Designing a minibinder against a bacterial DUF3830 protein

The target was a bacterial protein of the DUF3830 family, possibly a single domain of it.

Target sequence: MTTRRLYLKFVDKDVQGNIDLYWENAPVTCETIWNALVNPVRMPAGHAMFAGPEIMTGLPAEAQTFDPLSIPAENQTCFPIAGELLWFYQAKNLMKGMTDEFWEIGMFYDNGGRIFGPIGWTPCNIFGRMTEGLEEVAAACRSIRIEGIQTVEVGRLA

The starting design was a 63-residue minibinder: SYSKEIEELKKKIKEKAKEFPNLEIYDSKNGLTVEVDDPNDDYKELMYLGYQLFFVASKLALE

The two are predicted to dock like this:
């Protein structure tokens, strides 16, 4: 393989963006997520409430095939740029008053994003960037505010 | 039911949001988004409610 890339597709809109991976700066995150995506996965995507232009999705049970605590902090920021993807593992009881577990893949569809949430400023691993199809995907991301949660597919780009 | 939890959470968010008169609120089926220019600790309760809403709405969507 000359280059390993991912994609993110809004299933019901047939809108897809292609994602370059940051192998040099986030190697463990990239390898782990790549390996977990043996098959494409489908998950709900919601719009972030306070991070700005972010959608939140994640890995379903069939892709939760690794110890998420084994991924070290890599290439972290609170201020991603347009197209960038974050990885964040929310362990049970990590957040005050919450027991939920979340294997998060977030994507910022425009500039001005900030990773600020229930526990404050939360630097996350930035492991890729959507470099193709971002304009059309960003429009789909904005539609979540009006239309509600939509299904996305994340997988290995052939 | 998850639908009932969603409606309860949306009500709580809307009530809390009255404390912040310049918030942009987007109301959708099974969802609600709040937009702020300068997030800070004053919004912590809204952020917790928003995260809870996302998780419940995601569970409903996966049924």
């Amino acid at each position: 393989m000359t280059t390993r890339r991912l994609y993110l597709k809004f299933v019901d809109k047939d809108v897809q963006g292609n994602i370059d991976l940051y192998w040099e700066n986030a190697p463990v995150t990239c390898e782990t997520i790549w390996n977990a995506l043996v098959n494409p996965v489908r998950m709900p995507a919601g719009h972030a409430m306070f991070a700005g232009p972010e959608i939140m999705t994640g890995l379903p049970a069939e892709a939760q095939t690794f110890d998420p605590l084994s991924i070290p902090a890599e290439n972290q920021t609170c201020f991603p740029i347009a197209g960038e993807l974050l990885w964040f593992y929310q362990a049970k009881n990590l957040m005050k008053g919450m027991t939920d577990e979340f294997w998060e893949i977030g994507m910022f569809y425009d500039n001005g994003g900030r990773i600020f949430g229930p526990i404050g400023w939360t630097p996350c691993n930035i492991f890729g960037r959507m470099t193709e199809g971002l304009e059309e995907v960003a429009a789909a991301c904005r539609s979540i505010r009006i239309e509600g949660i939509q299904t996305v597919e994340v997988g290995r780009l052939a | 039911s998850y639908s009932k939890e969603i409606e309860e959470l949306k009500k709580k968010i809307k009530e809390k949001a009255k404390e912040f008169p310049n918030l942009e609120i987007y109301d959708s089926k099974n969802g609600l988004t709040v937009e702020v220019d300068d997030p800070n600790d004053d919004y912590k309760e809204l952020m917790y409610l928003g995260y809870q809403l996302f998780f419940v709405a995601s569970k409903l969507a996966l049924e």

The site on the target included a strand and loop running from P44 to G52, loops around M98 and from R114 to P118, and a helical stretch and adjoining loop from I144 to I149. All structures and binding outcomes here were computed predictions, not laboratory measurements. Each round made one or more replacements in the binder, starting from the running best.

1. There was reason to expect that L32Y weakened binding. The leucine, in a binder loop, had grazed target M49, whereas tyrosine found no steady partner. Its polar-tipped ring may have suited that greasy neighbor poorly. Binder D37 gained a backbone hydrogen bond to target R114, but the starting design stayed.

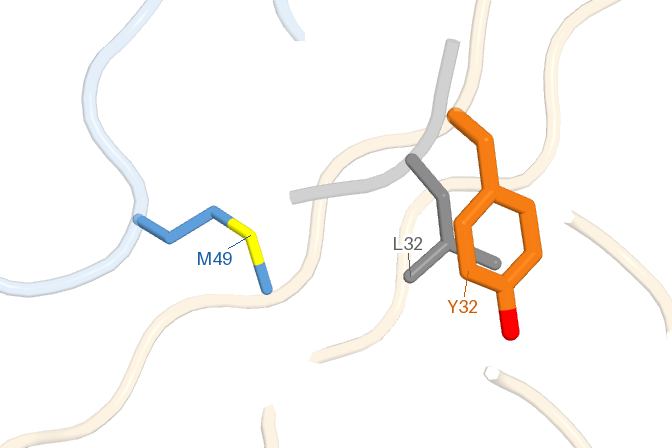
L32Y near target M49, with the old side chain in gray, the new one in orange and target residues in blue. Throughout, dashed lines are the polar contacts of just the one model drawn; some don't hold up in repeat predictions, and the text doesn't count them.

2. For the Y43V variant, the interface was predicted to bind worse. Both residues at this loop position touched target F50, and binder S28 and D37 even gained contacts. Perhaps the small valine covered F50 less well than an aromatic ring had. Tyrosine was retained.

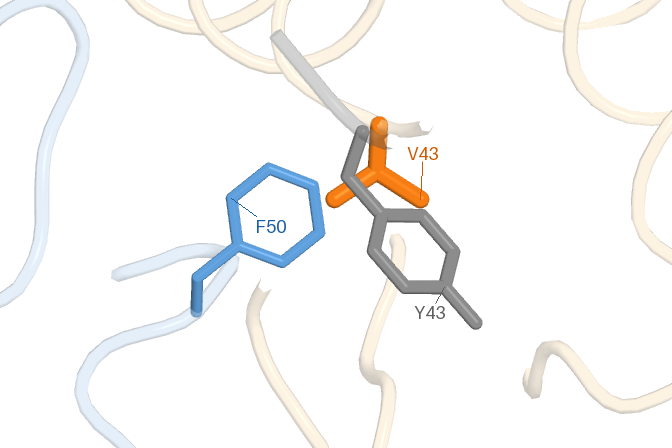
Y43V beside target F50.

3. Together, K29I, L32F and K59R were likely a wash. In the binder's loop, F32 settled against target M49, position 29 traded a glancing contact with target G148 for one with E147, and N30 reached target I149. In the second helix, however, arginine lost the salt bridge that K59 had made with target D100. Gains and losses may have cancelled, and none of the replacements was kept.

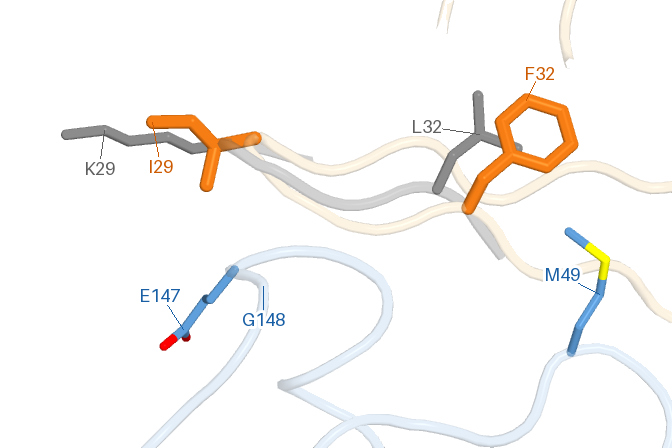
L32F and K29I with target M49, E147 and G148.

4. The binder bearing P39F was predicted to engage the target less tightly than the running best. Phenylalanine kept this loop proline's contacts with target R114 and F116 and added W121, so the contacts did not explain the decline. Proline's rigidity may have helped shape the loop, and it stayed.

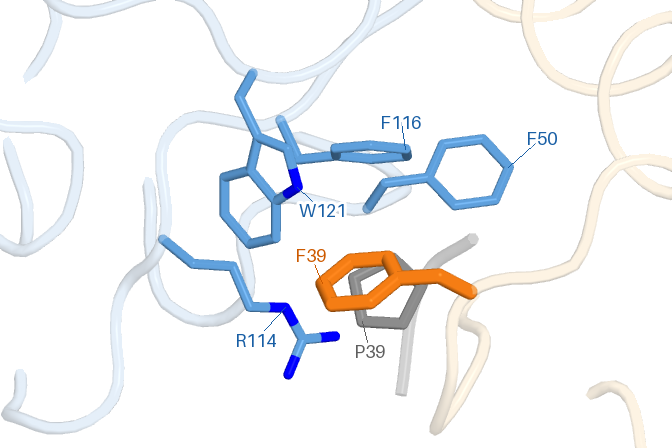
P39F among target F50, R114, F116 and W121.

5. There was reason to expect that G31Y strengthened binding. The loop glycine had made no steady contact, while tyrosine lay against target G148 and I149. Binder S28 and V36 also gained hydrogen bonds to the backbone of target G148 and M49, respectively. The ring probably covered nonpolar surface that had gone unused. This became the running best.

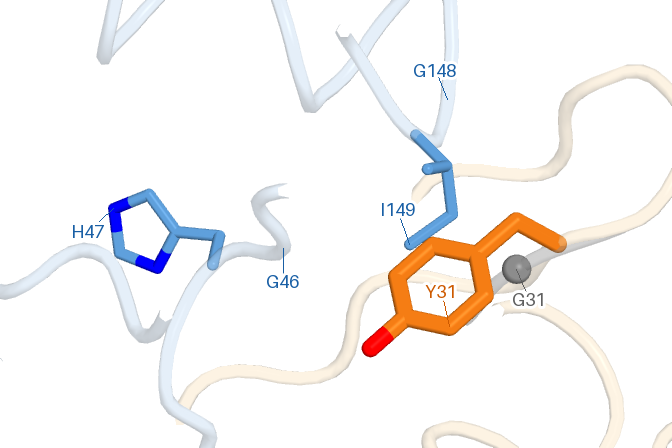
G31Y with target G46, H47, G148 and I149.

6. With D38Q, N40L and M47L, the modelled interface bound worse. The loop residues at 38 and 40 had been peripheral. In the second helix, M47 had spanned target F50, F116, G117 and P118, and the shorter, branched leucine missed F116. Binder D37 also lost its hydrogen bond to target R114, and P39 traded target F50 for W121. No single replacement could be blamed, and all were dropped.

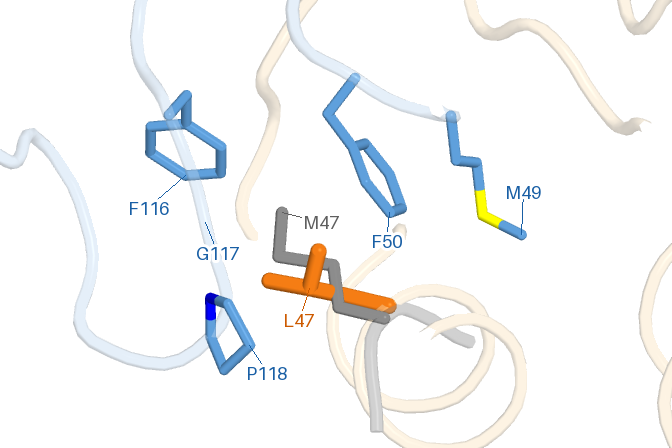
M47L with target M49, F50, F116, G117 and P118.

7. K44R was likely neutral for binding. This lysine in the second helix had only brushed target P118, and arginine made no steady contact. Exchanging positive side chains at the rim apparently mattered little, so lysine remained.

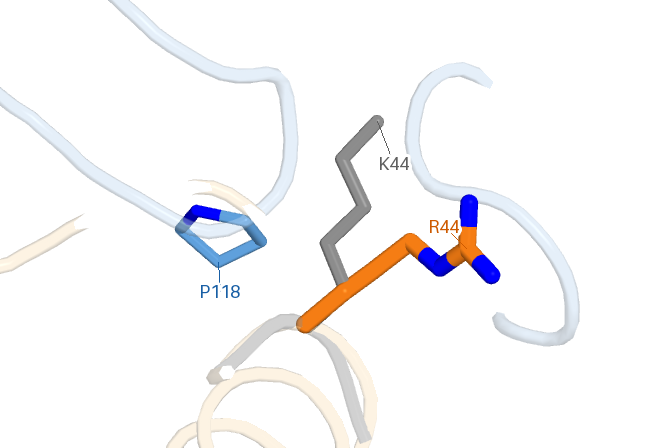
K44R near target P118.

8. The binder bearing D37W, Y43L and F55E was predicted to hold the target less tightly. Tryptophan lost the loop's backbone hydrogen bond from position 37 to target R114, while L43 still touched target F50. In the second helix, F55 had rested against target M98 and F102; glutamate gave up both and put a negative charge near target D100. Repulsion was a plausible contributor, though it was not tested alone. The set was discarded.

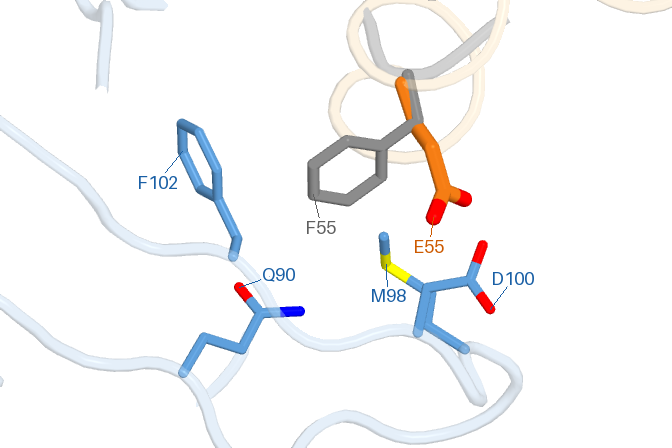
F55E with target Q90, M98, D100 and F102.

9. There was reason to expect that Y31W, K44L and L46A together made binding much weaker. Tryptophan added target G46 and M49 to the tyrosine's partners, L44 lay against target F116 and P118, and position 46 shifted from target M49 to F50. Meanwhile, binder E35, V36 and P39 lost contacts with target H47, M49 and F50, respectively. A bulkier ring or a shortened helix side chain may have unsettled the fit. None was kept.

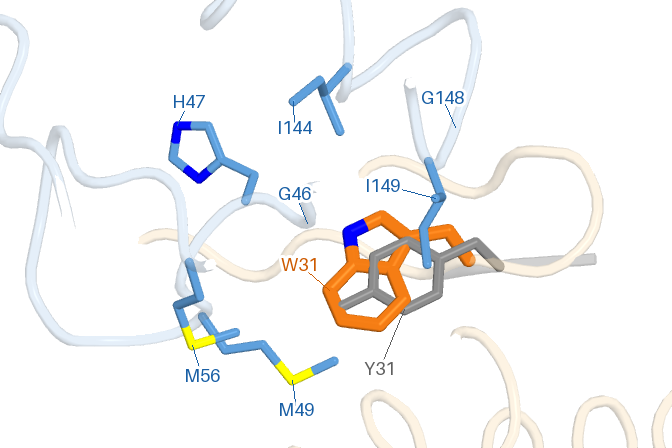
Y31W with target G46, H47, M49, M56, I144, G148 and I149.

10. For the N40T variant, the computed interface bound no differently. Both small polar residues merely skimmed target F116, suggesting that this loop position contributed little. The running best was unchanged.

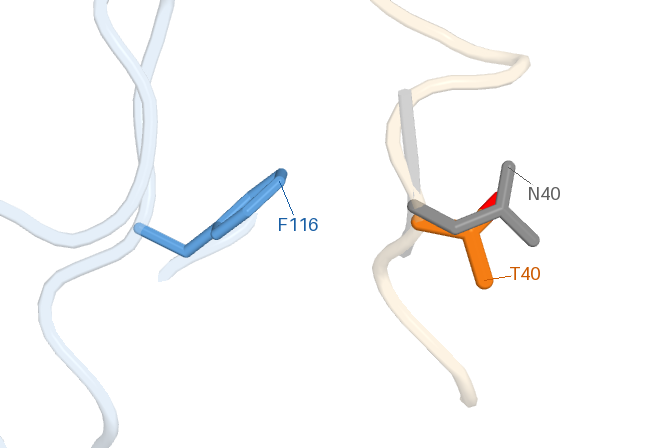
N40T near target F116.

11. S28P was likely an improvement in binding. The loop serine had touched target E147 and hydrogen-bonded to the backbone of G148. Proline gave up that bond but nestled along target R145 through G148, and binder Y31 reached target I144. Broader packing and a stiffer loop may have outweighed the contacts lost at binder T33, E35 and V36. S28P joined G31Y in the running best.

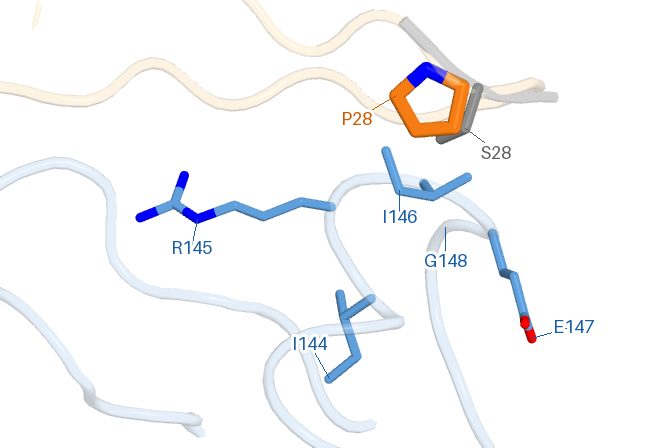
S28P alongside target I144 through G148.

12. The binder bearing D41E was expected to engage the target as tightly as the running best. The loop aspartate had grazed target F116, and the longer glutamate had no steady partner. This position seemed peripheral, and aspartate stayed.

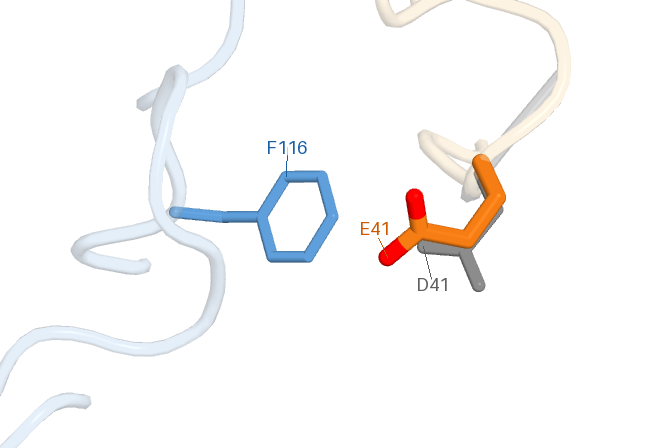
D41E near target F116.

13. There was reason to expect that T33V made binding neither stronger nor weaker. On the binder's second strand, threonine had hydrogen-bonded to target R145. The similarly shaped but nonpolar valine instead leaned against target H47, I144 and R145. Added packing, with backbone hydrogen bonds regained at binder V36 and D37, may have balanced the loss. It was not adopted in this round.

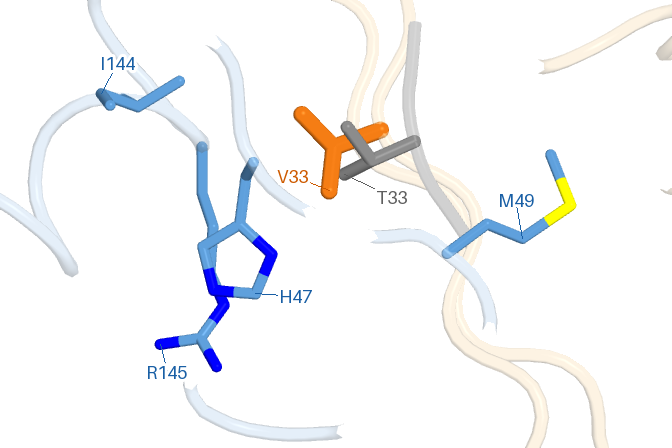
T33V with target H47, M49, I144 and R145.

14. For the variant combining T33V, V36T and Y48E, the predicted interface bound better. V33 touched target H47, and T36 preserved the loop's contact with target F50 and its backbone hydrogen bond to R114. In the second helix, E48 stayed against target K96 and P118 but lost the tyrosine's contact with M98 and its bond to the P118 backbone. Binder K44 now bonded to that backbone, Q52 bonded to the backbone of target K96, and Y51 reached target M56.

Glutamate may have complemented the positive K96, although no salt bridge was seen. Since T33V alone had been neutral, the gain probably involved one or both of the others. All three were carried forward.

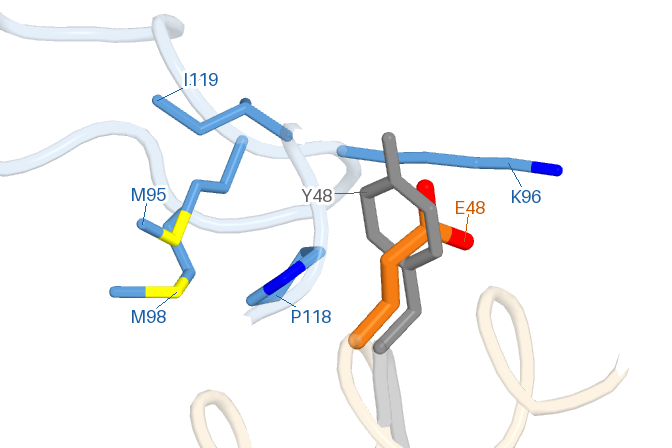
Y48E with target M95, K96, M98, P118 and I119.

15. I13E was likely a large setback. Isoleucine in the first helix had scarcely touched target M49, yet the variant could not be placed reliably on the target. A charge here may have disrupted the binder's own hydrophobic core, though no dependable structure could confirm that. Isoleucine stayed.

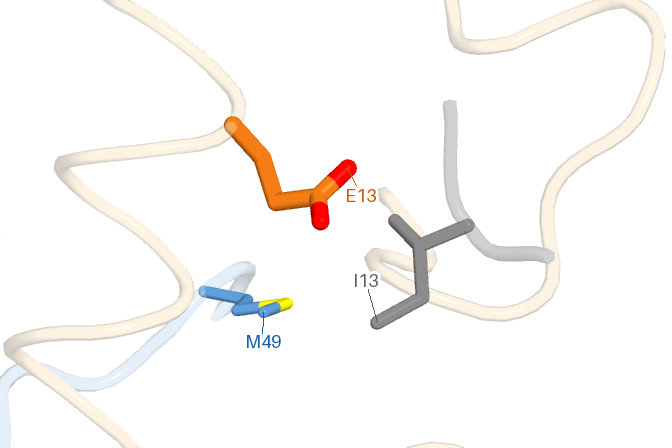
I13E near target M49, with the variant laid onto the earlier design's pose.

16. The binder bearing Y31G, E35L and N40Q was predicted to engage the target far less tightly. Glycine erased the tyrosine's contacts with target G46, I144, G148 and I149 and its hydrogen bond to the H47 backbone. On the second strand, L35 still touched target R145 but could not form glutamate's salt bridge. Position 40 remained marginal. The result agreed with round 5, though the cost of losing the ring could not be separated from the other changes. All were rejected.

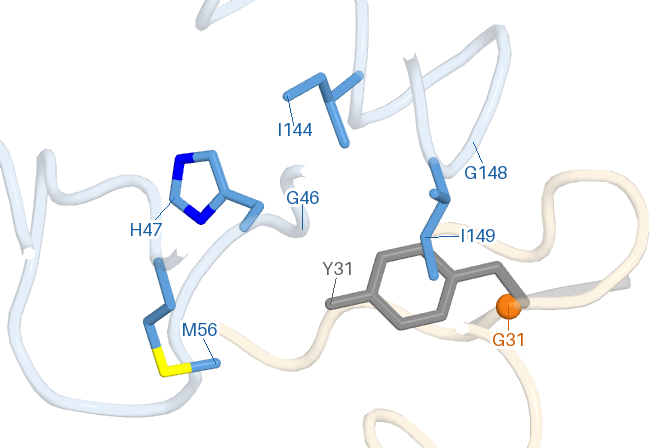
Y31G with target G46, H47, M56, I144, G148 and I149.

17. There was reason to expect that F55M left binding about the same. Methionine kept this helix position's contact with target M98 and also reached F102, suggesting that a flexible hydrophobic side chain could substitute for the ring. Phenylalanine was retained.

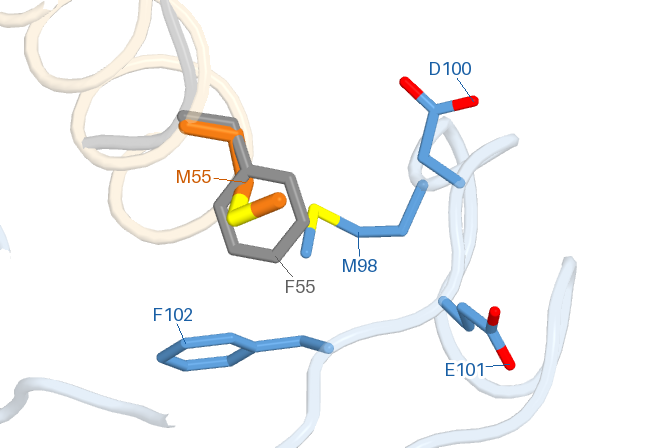
F55M with target M98, D100, E101 and F102.

The best design overall came from round 14 and carried S28P, G31Y, T33V, V36T and Y48E. It was predicted to bind far better than the starting design, with a confidently modelled interface.

Final sequence: SYSKEIEELKKKIKEKAKEFPNLEIYDPKNYLVVETDDPNDDYKELMELGYQLFFVASKLALE

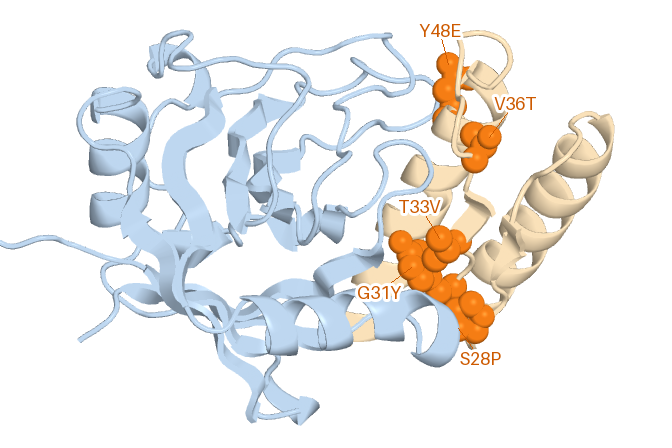
The final complex, with the target in pale blue, the binder in pale orange and side chains that differ from the start as orange spheres.

For this target, the predictions favored proline at binder position 28 and tyrosine at 31, covering target I144 through I149. Around target F50 and F116, they favored keeping binder P39 and Y43, with M47 also spanning this nonpolar patch. Binder Y51, F54 and a hydrophobic residue at 55 covered target M56, M98 and F102, although 51 and 54 were never varied. Charged partners completed the interface: binder E35 with target R145, K59 with target D100, and E48 near target K96.

Conservative changes at binder 40, 41 and 44 offered little. The predictions argued against a charge at 13, tyrosine at 32, phenylalanine at 39 and valine at 43. Less certainly, because these came in combinations, they discouraged glycine or tryptophan at 31, alanine at 46, and an acid at 55 facing target D100.